Mutating a nanobody against a bacterial TonB C-terminal domain

Target, a bacterial TonB C-terminal domain-containing protein: MTHLEPAMLLHRVEPVYPPLMHQIHRAGRVELRAVISTDGTIQSLQIVGGDPGFYPSAIEAVQQWRYRPTILNGQPVEVETYITVIYQLQ

Starting nanobody (VHH): QVQLAESGGGLVQAGGSLRLSCAASGRTDDIFTMGWFRQAPGKERDFVAGIYWSGDPAYYADSVKGRFTITRDNYKNTLYLQMDSLKPEDTAVYYCKGFVYNPRSRRFEAVWGQGTLVTVSS

Computed backbone of the complex, before any changes:
Amino acid sequence: MTHLEPAMLLHRVEPVYPPLMHQIHRAGRVELRAVISTDGTIQSLQIVGGDPGFYPSAIEAVQQWRYRPTILNGQPVEVETYITVIYQLQ
Amino acid sequence: QVQLAESGGGLVQAGGSLRLSCAASGRTDDIFTMGWFRQAPGKERDFVAGIYWSGDPAYYADSVKGRFTITRDNYKNTLYLQMDSLKPEDTAVYYCKGFVYNPRSRRFEAVWGQGTLVTVSS
Repeated sequence: MTHLEPAMLLHRVEPVYPPLMHQIHRAGRVELRAVISTDGTIQSLQIVGGDPGFYPSAIEAVQQWRYRPTILNGQPVEVETYITVIYQLQ
Repeated sequence: QVQLAESGGGLVQAGGSLRLSCAASGRTDDIFTMGWFRQAPGKERDFVAGIYWSGDPAYYADSVKGRFTITRDNYKNTLYLQMDSLKPEDTAVYYCKGFVYNPRSRRFEAVWGQGTLVTVSS
């Protein structure tokens, strides 16, 4: 089975810490399964785990990300990858 | 299914203003966010501005903060991008994007309009 690693992340948007979660000092994470389109934009996201209080923030941020298009045999291809978004307090 | 249609592109001189519109139709209750991306000649499609479909908050790429304003008309299901203080580097095809929840697949999925060309002359 051949794995295709996603190309370099070119534009990363930092998620906004949900104000309620920040206020109550709650850290957490969100795990997403992403399909990266042939043009490097996010085609779809599926929540696969994490803390529900962070889900909207993670989806809002990650759907804005852009990767370099992945080329296989001279053709751009879709790539499936897993993304973990981590929310930490200082 | 959600469909998006952009309008309002055109030719404008540097320093000028333009307002883009994006009409959403279909199952618009499933929309999570709406926004604008742009693609300049020879470049990849980049984020410009977005908004939760419930209204607030809006969020912007650094390159357009203070110059562009994204708003929503709740009654018309229409997204707007007010572009002020335009620069030649803002020249691009502007695409409306929706990020829509599909309950059958349990995935959020991108939906795109066909694009509207904005040309900013010096």

The site combined a strand of the target (Q43 to Q46), a helical stretch (P56 to Q64) and nearby loops. In the starting model, the binder's CDR3 lay along the strand and reached Q63 on the helix. CDR1, CDR2 and framework F47 also met the helix, while framework E44 and D46 formed salt bridges with target R66.

All structures and effects on binding described here were computed, not measured. Residues are numbered sequentially along each chain, without an antibody numbering scheme. Every mutation was in the binder, and each mutant was built from and compared with the reference, meaning the best design up to that point.

1. Y52R+F99M+S105L+R106N had a positive predicted effect and became the reference. In CDR2, Y52 had packed against target E60, and arginine supplied an opposite charge for a salt bridge. In CDR3, F99 had covered target I42, S44, L45, I59 and Q63, whereas the slimmer methionine kept only L45 and Q63. Binder positions 105 and 106 went from grazing target Q46 to making backbone hydrogen bonds with it. The salt bridge is an appealing explanation, but no mutation was tested separately.

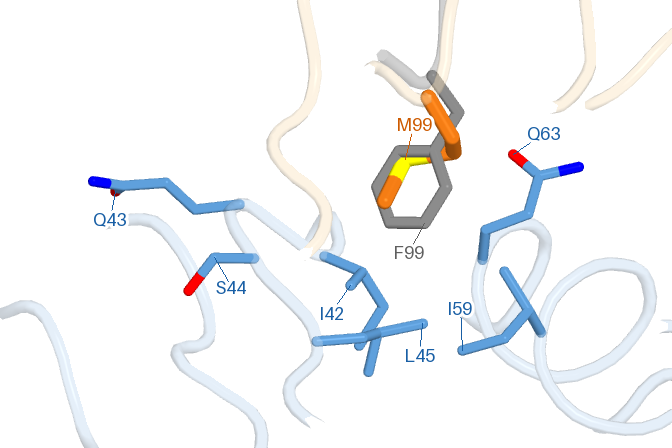
F99M beside target I42, Q43, S44, L45, I59 and Q63, with the old side chain gray, the new one orange and target residues blue. Here and below, any dashes link polar atoms that lie close in one sampled model; the text goes by what most predictions agree on, which may be fewer bonds.

2. For P57T, the predicted effect was essentially neutral, and the reference stood. Neither proline nor threonine at this CDR2 position kept steady contact with the target, which probably explains why the swap mattered so little.

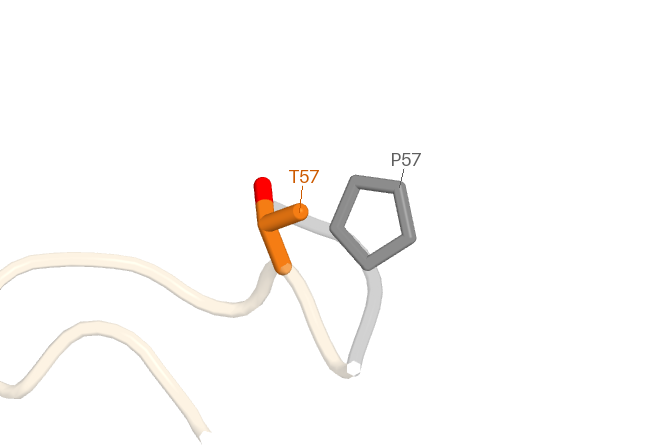
P57T, with no target residue near enough to be drawn.

3. K97F produced a large negative predicted effect and was discarded. The CDR3 lysine had hydrogen-bonded to both the backbone and the side chain of target Q63. The mutant could not be placed reliably on the target, so its contacts are unknown. Phenylalanine has no side-chain donor, and it probably left this polar spot without a partner.

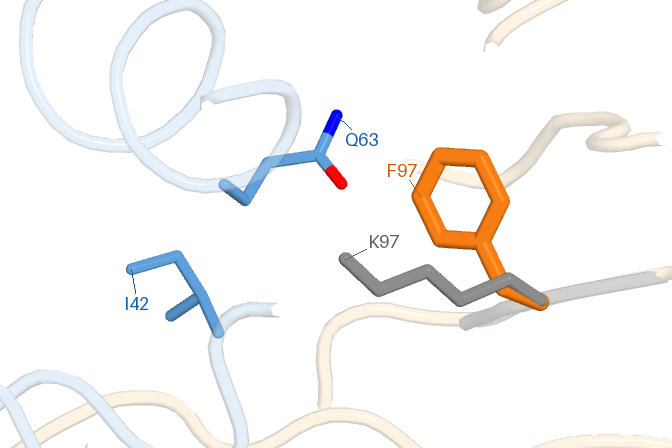
K97F overlaid on the earlier design's pose, with target I42 and Q63.

4. The predicted effect of R107H was negative, so it was dropped. Histidine packed against target Q46 as arginine had, but binder L105 lost its backbone hydrogen bond to that residue. A short ring may support this CDR3 turn less well than a long, flexible side chain.

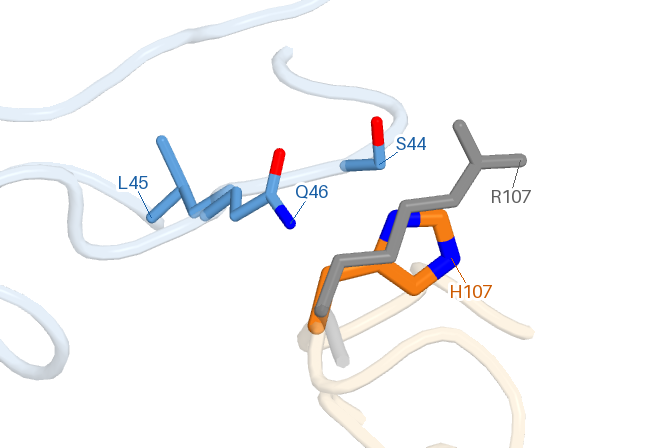
R107H with target S44, L45 and Q46.

5. K97R gave a positive predicted effect and was carried forward. Arginine preserved the hydrogen bonds to the backbone and side chain of target Q63. Elsewhere, framework R45 exchanged a backbone hydrogen bond with target R66 for a salt bridge with target D39, and binder M99 lost its packing against target L45. Arginine's longer reach and broader donor group may have let the binder settle more favorably, although its own partner was unchanged.

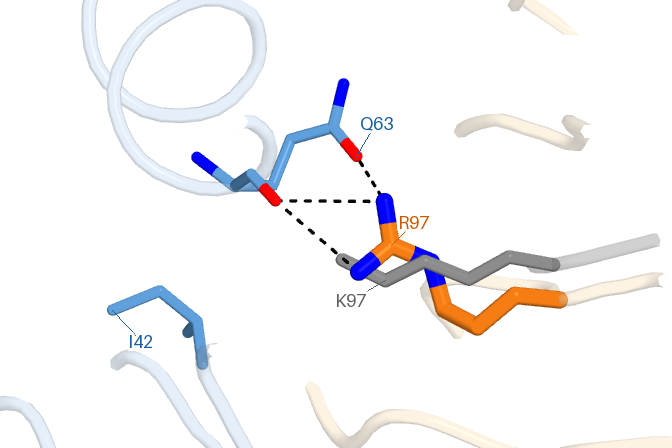
K97R with target I42 and Q63.

6. With F32L+Y59F, the predicted effect was strongly negative, and neither mutation was kept. In CDR1, F32 had rested on target P56 and I59, but leucine reached only I59. In CDR2, phenylalanine retained the packing of Y59 against target E60 and Q64 but lacked the hydroxyl that had bonded to Q63. Both mutations removed a contact with the helix, and their shares of the loss could not be separated.

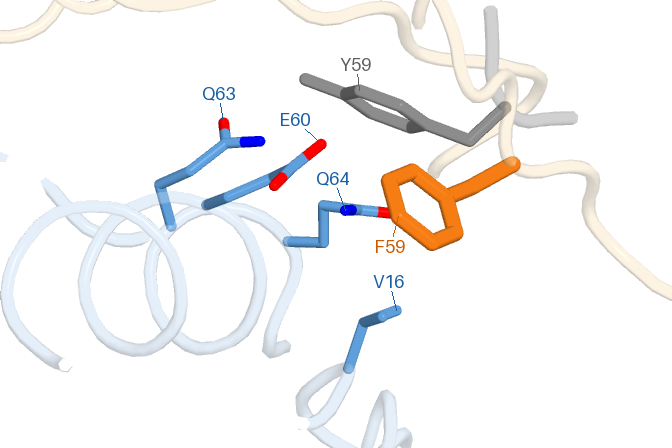
Y59F with target V16, E60, Q63 and Q64.

7. R97L+M99Q was rejected with a large negative predicted effect. Binder R97 had hydrogen-bonded to target Q63 while M99 packed against it, and the mutant yielded no dependable model of the complex. Leucine, like phenylalanine in mutant 3, cannot donate a side-chain hydrogen bond, suggesting the same problem at position 97. Making position 99 polar may also have contributed.

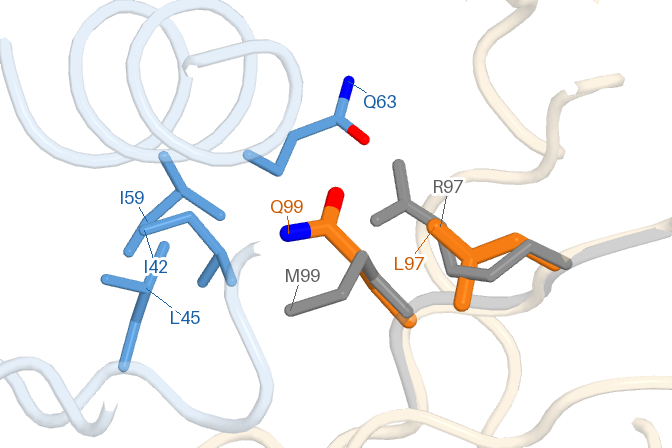
M99Q and R97L overlaid on the earlier design's pose, with target I42, L45, I59 and Q63.

8. For R52Q+Y59F+L105F+F108V, the predicted effect was sharply negative, and the reference was retained. The binding arrangement became uncertain, leaving only the old contacts to reason from. Glutamine removed the charge that paired with target E60, and F59 lacked the hydroxyl for target Q63. Valine shrank the side chain that had packed on target I59, while F105 put a ring where leucine had made a backbone bond to target Q46. Any of these could have mattered.

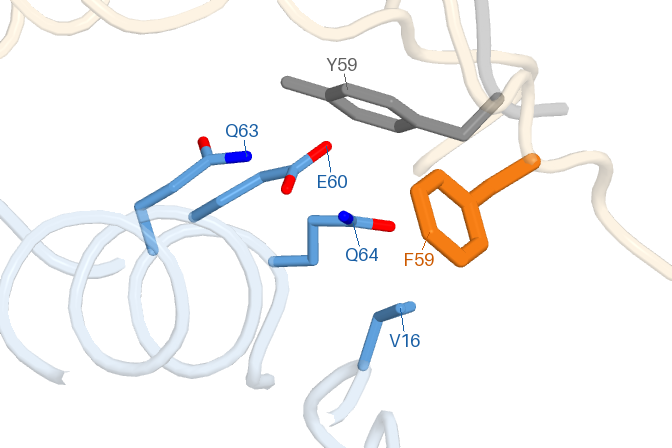
Y59F alongside target V16, E60, Q63 and Q64.

9. N106D+E109D came out neutral in predicted effect and was not adopted. Binder N106 had made a backbone hydrogen bond with target Q46, which aspartate merely brushed. Position 109 stayed acidic and only skimmed target Q43 and S44 at either length. The lost bond apparently cost little, unless the other mutation offset it.

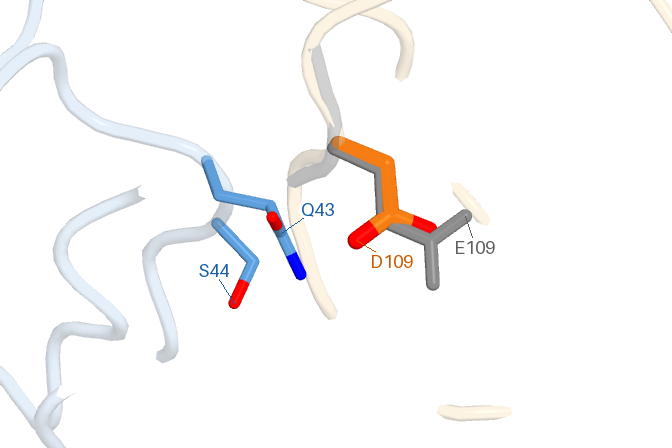
E109D with target Q43 and S44.

10. A positive predicted effect made M34V+E109D the new reference. Position 34 in CDR1 had no steady target contact before or after, and position 109 remained marginal. The differences appeared nearby: binder N106 gave up its bond to target Q46, instead packing on target I47 and pairing with its backbone, and binder R107 added packing on target S44. The mutations may have shifted CDR3 along the strand indirectly. E109D had also appeared in the neutral mutant 9, but alongside N106D, so M34V cannot take sole credit.

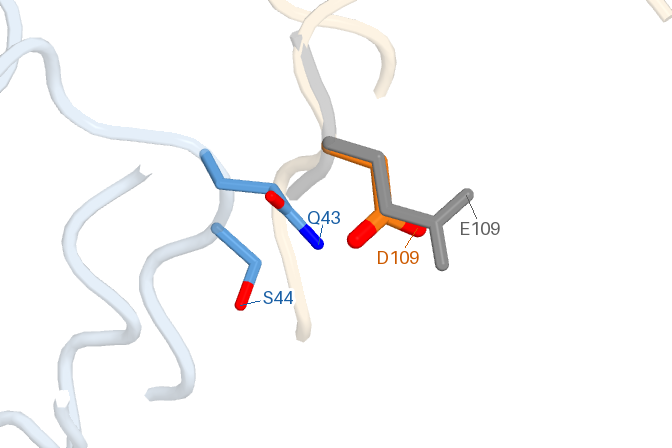
E109D beside target Q43 and S44.

11. Y59L+F108D had a strongly negative predicted effect and was set aside. Binder F108 had paired its backbone with target L45 and laid its ring on target I47 and I59. No trustworthy pose emerged for the mutant. Aspartate would be costly to bury against those hydrophobic residues, and leucine at 59 could not reproduce tyrosine's hydrogen bond to target Q63, so both mutations were plausible causes.

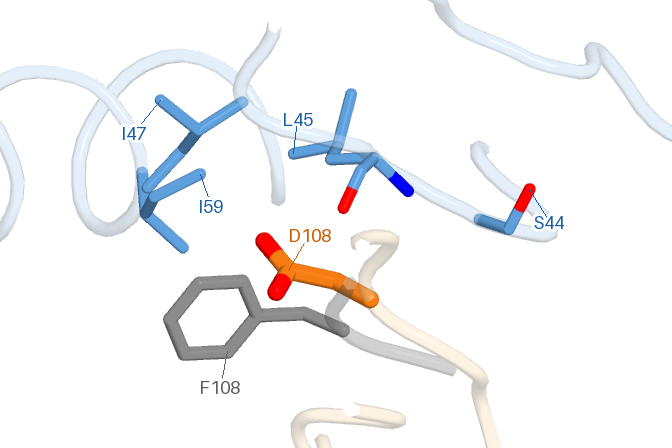
F108D overlaid on the earlier design's pose, with target S44, L45, I47 and I59.

12. The predicted effect of F32V was large and negative, leaving the reference in place. Valine made no steady contact where phenylalanine had covered target P56 and I59, and binder N106 also lost its packing on target I47. This single mutation showed that position 32 mattered. Together with the leucine in mutant 6, it suggested that smaller hydrophobic side chains cannot span this patch of the helix.

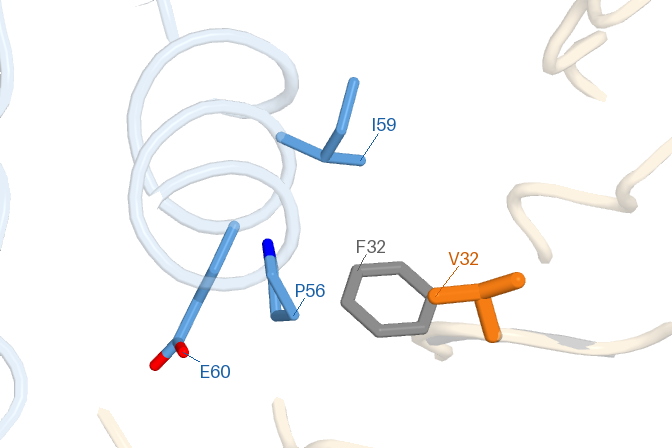
F32V with target P56, I59 and E60.

13. R97K+F108W was also discarded, its predicted effect being strongly negative. Lysine kept the bonds to target Q63 and added one to the backbone of target I42. Tryptophan kept the backbone pairing with target L45 and the packing on I47 and I59, and binder M99 regained contact with L45. However, binder N106 lost both its packing and its backbone pairing with target I47. The larger ring may have crowded the loop, and the return to lysine undid an earlier gain, but the contacts do not fully explain so large a loss.

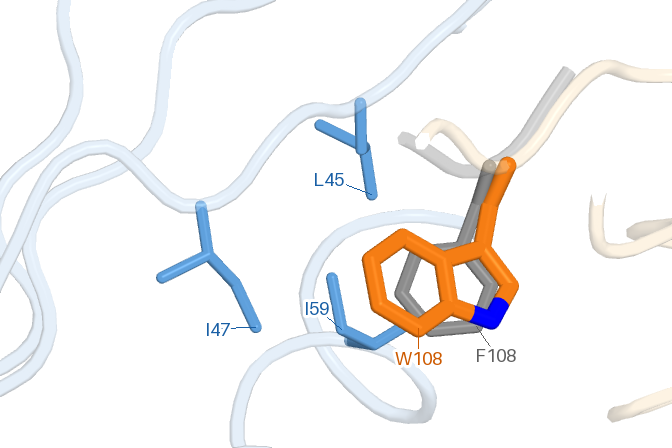
F108W with target L45, I47 and I59.

14. R107Y showed a negative predicted effect and was not kept. Tyrosine packed on target S44 and Q46 just as arginine had, yet binder L105 again lost its backbone hydrogen bond to Q46. Histidine had disturbed the same bond in mutant 4, suggesting that arginine suited the local loop shape better than either ring.

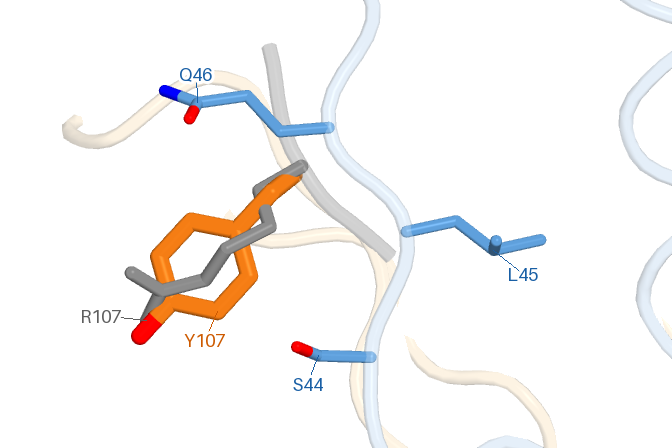
R107Y with target S44, L45 and Q46.

15. For G55T+A58P+R97K+D109E, the predicted effect was negative, and the reference held. CDR2 positions 55 and 58 stayed clear of the target, lysine still bonded to target Q63, and position 109 remained peripheral. Binder R52 gained packing on target P56, as did M99 on target L45. Meanwhile binder N106 moved from target I47 back to Q46, and R107 lost target S44. This reversed the contacts gained in mutant 10, which may explain the decline, though no one mutation could be blamed.

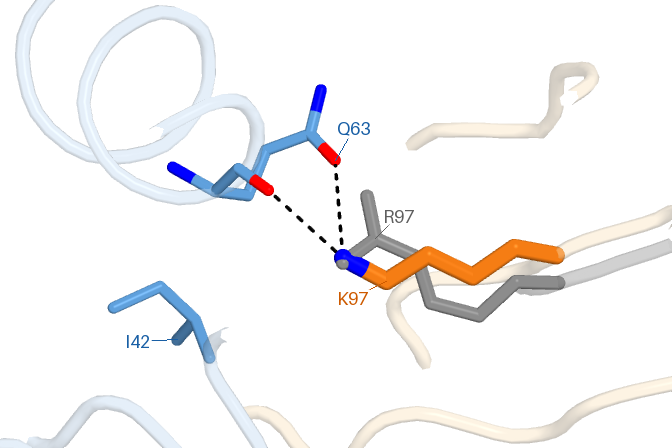
R97K with target I42 and Q63.

16. L105E made no appreciable difference, and with this neutral predicted effect the reference stayed. Glutamate kept leucine's backbone hydrogen bond to target Q46. Since a hydrophobic and an acidic residue fared alike, side-chain identity probably mattered little here.

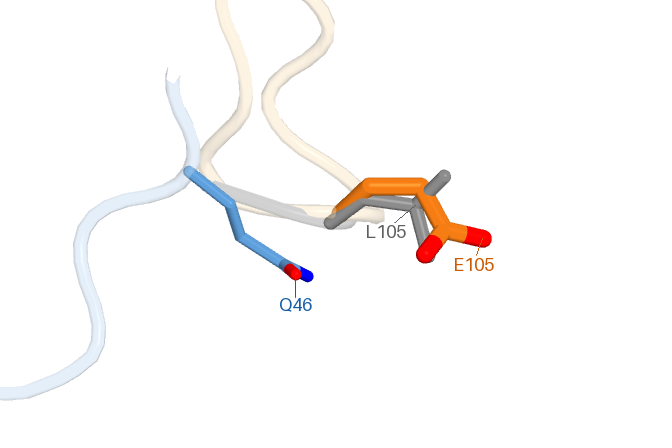
L105E with target Q46.

The best design overall was mutant 10, which carried M34V+Y52R+K97R+F99M+S105L+R106N+E109D relative to the start. The combined predicted effect was large and positive, and its interface was modelled with confidence.

Final sequence: QVQLAESGGGLVQAGGSLRLSCAASGRTDDIFTVGWFRQAPGKERDFVAGIRWSGDPAYYADSVKGRFTITRDNYKNTLYLQMDSLKPEDTAVYYCRGMVYNPRLNRFDAVWGQGTLVTVSS

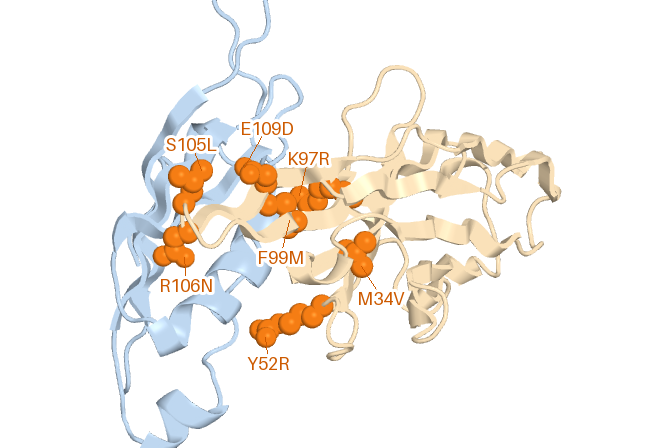
The whole final complex, with the target pale blue, the binder pale orange and side chains that differ from the start as orange spheres.

On the target's helix, the predictions favor a binder with a long hydrogen-bond donor at position 97 for target Q63, preferably arginine, and phenylalanine at 32 to cover target P56 and I59. They also support Y59 for target Q63, R52 for target E60 and M99 packing beside Q63, although these were only changed in combinations.

Along the strand, they favor a CDR3 whose backbone at 106, 108 and 110 pairs with target I47, L45 and Q43, with arginine at 107 and, on evidence from combined mutations, phenylalanine at 108. The framework complemented the target's charges, with E44 and D46 facing R66 and R45 facing D39, but was never mutated. Binder positions 57 and 105 tolerated the substitutions tried. The predictions argue against hydrophobic residues at 97, smaller side chains at 32 and rings at 107, and more tentatively against removing the hydroxyl at 59 or changing the size or charge of 108.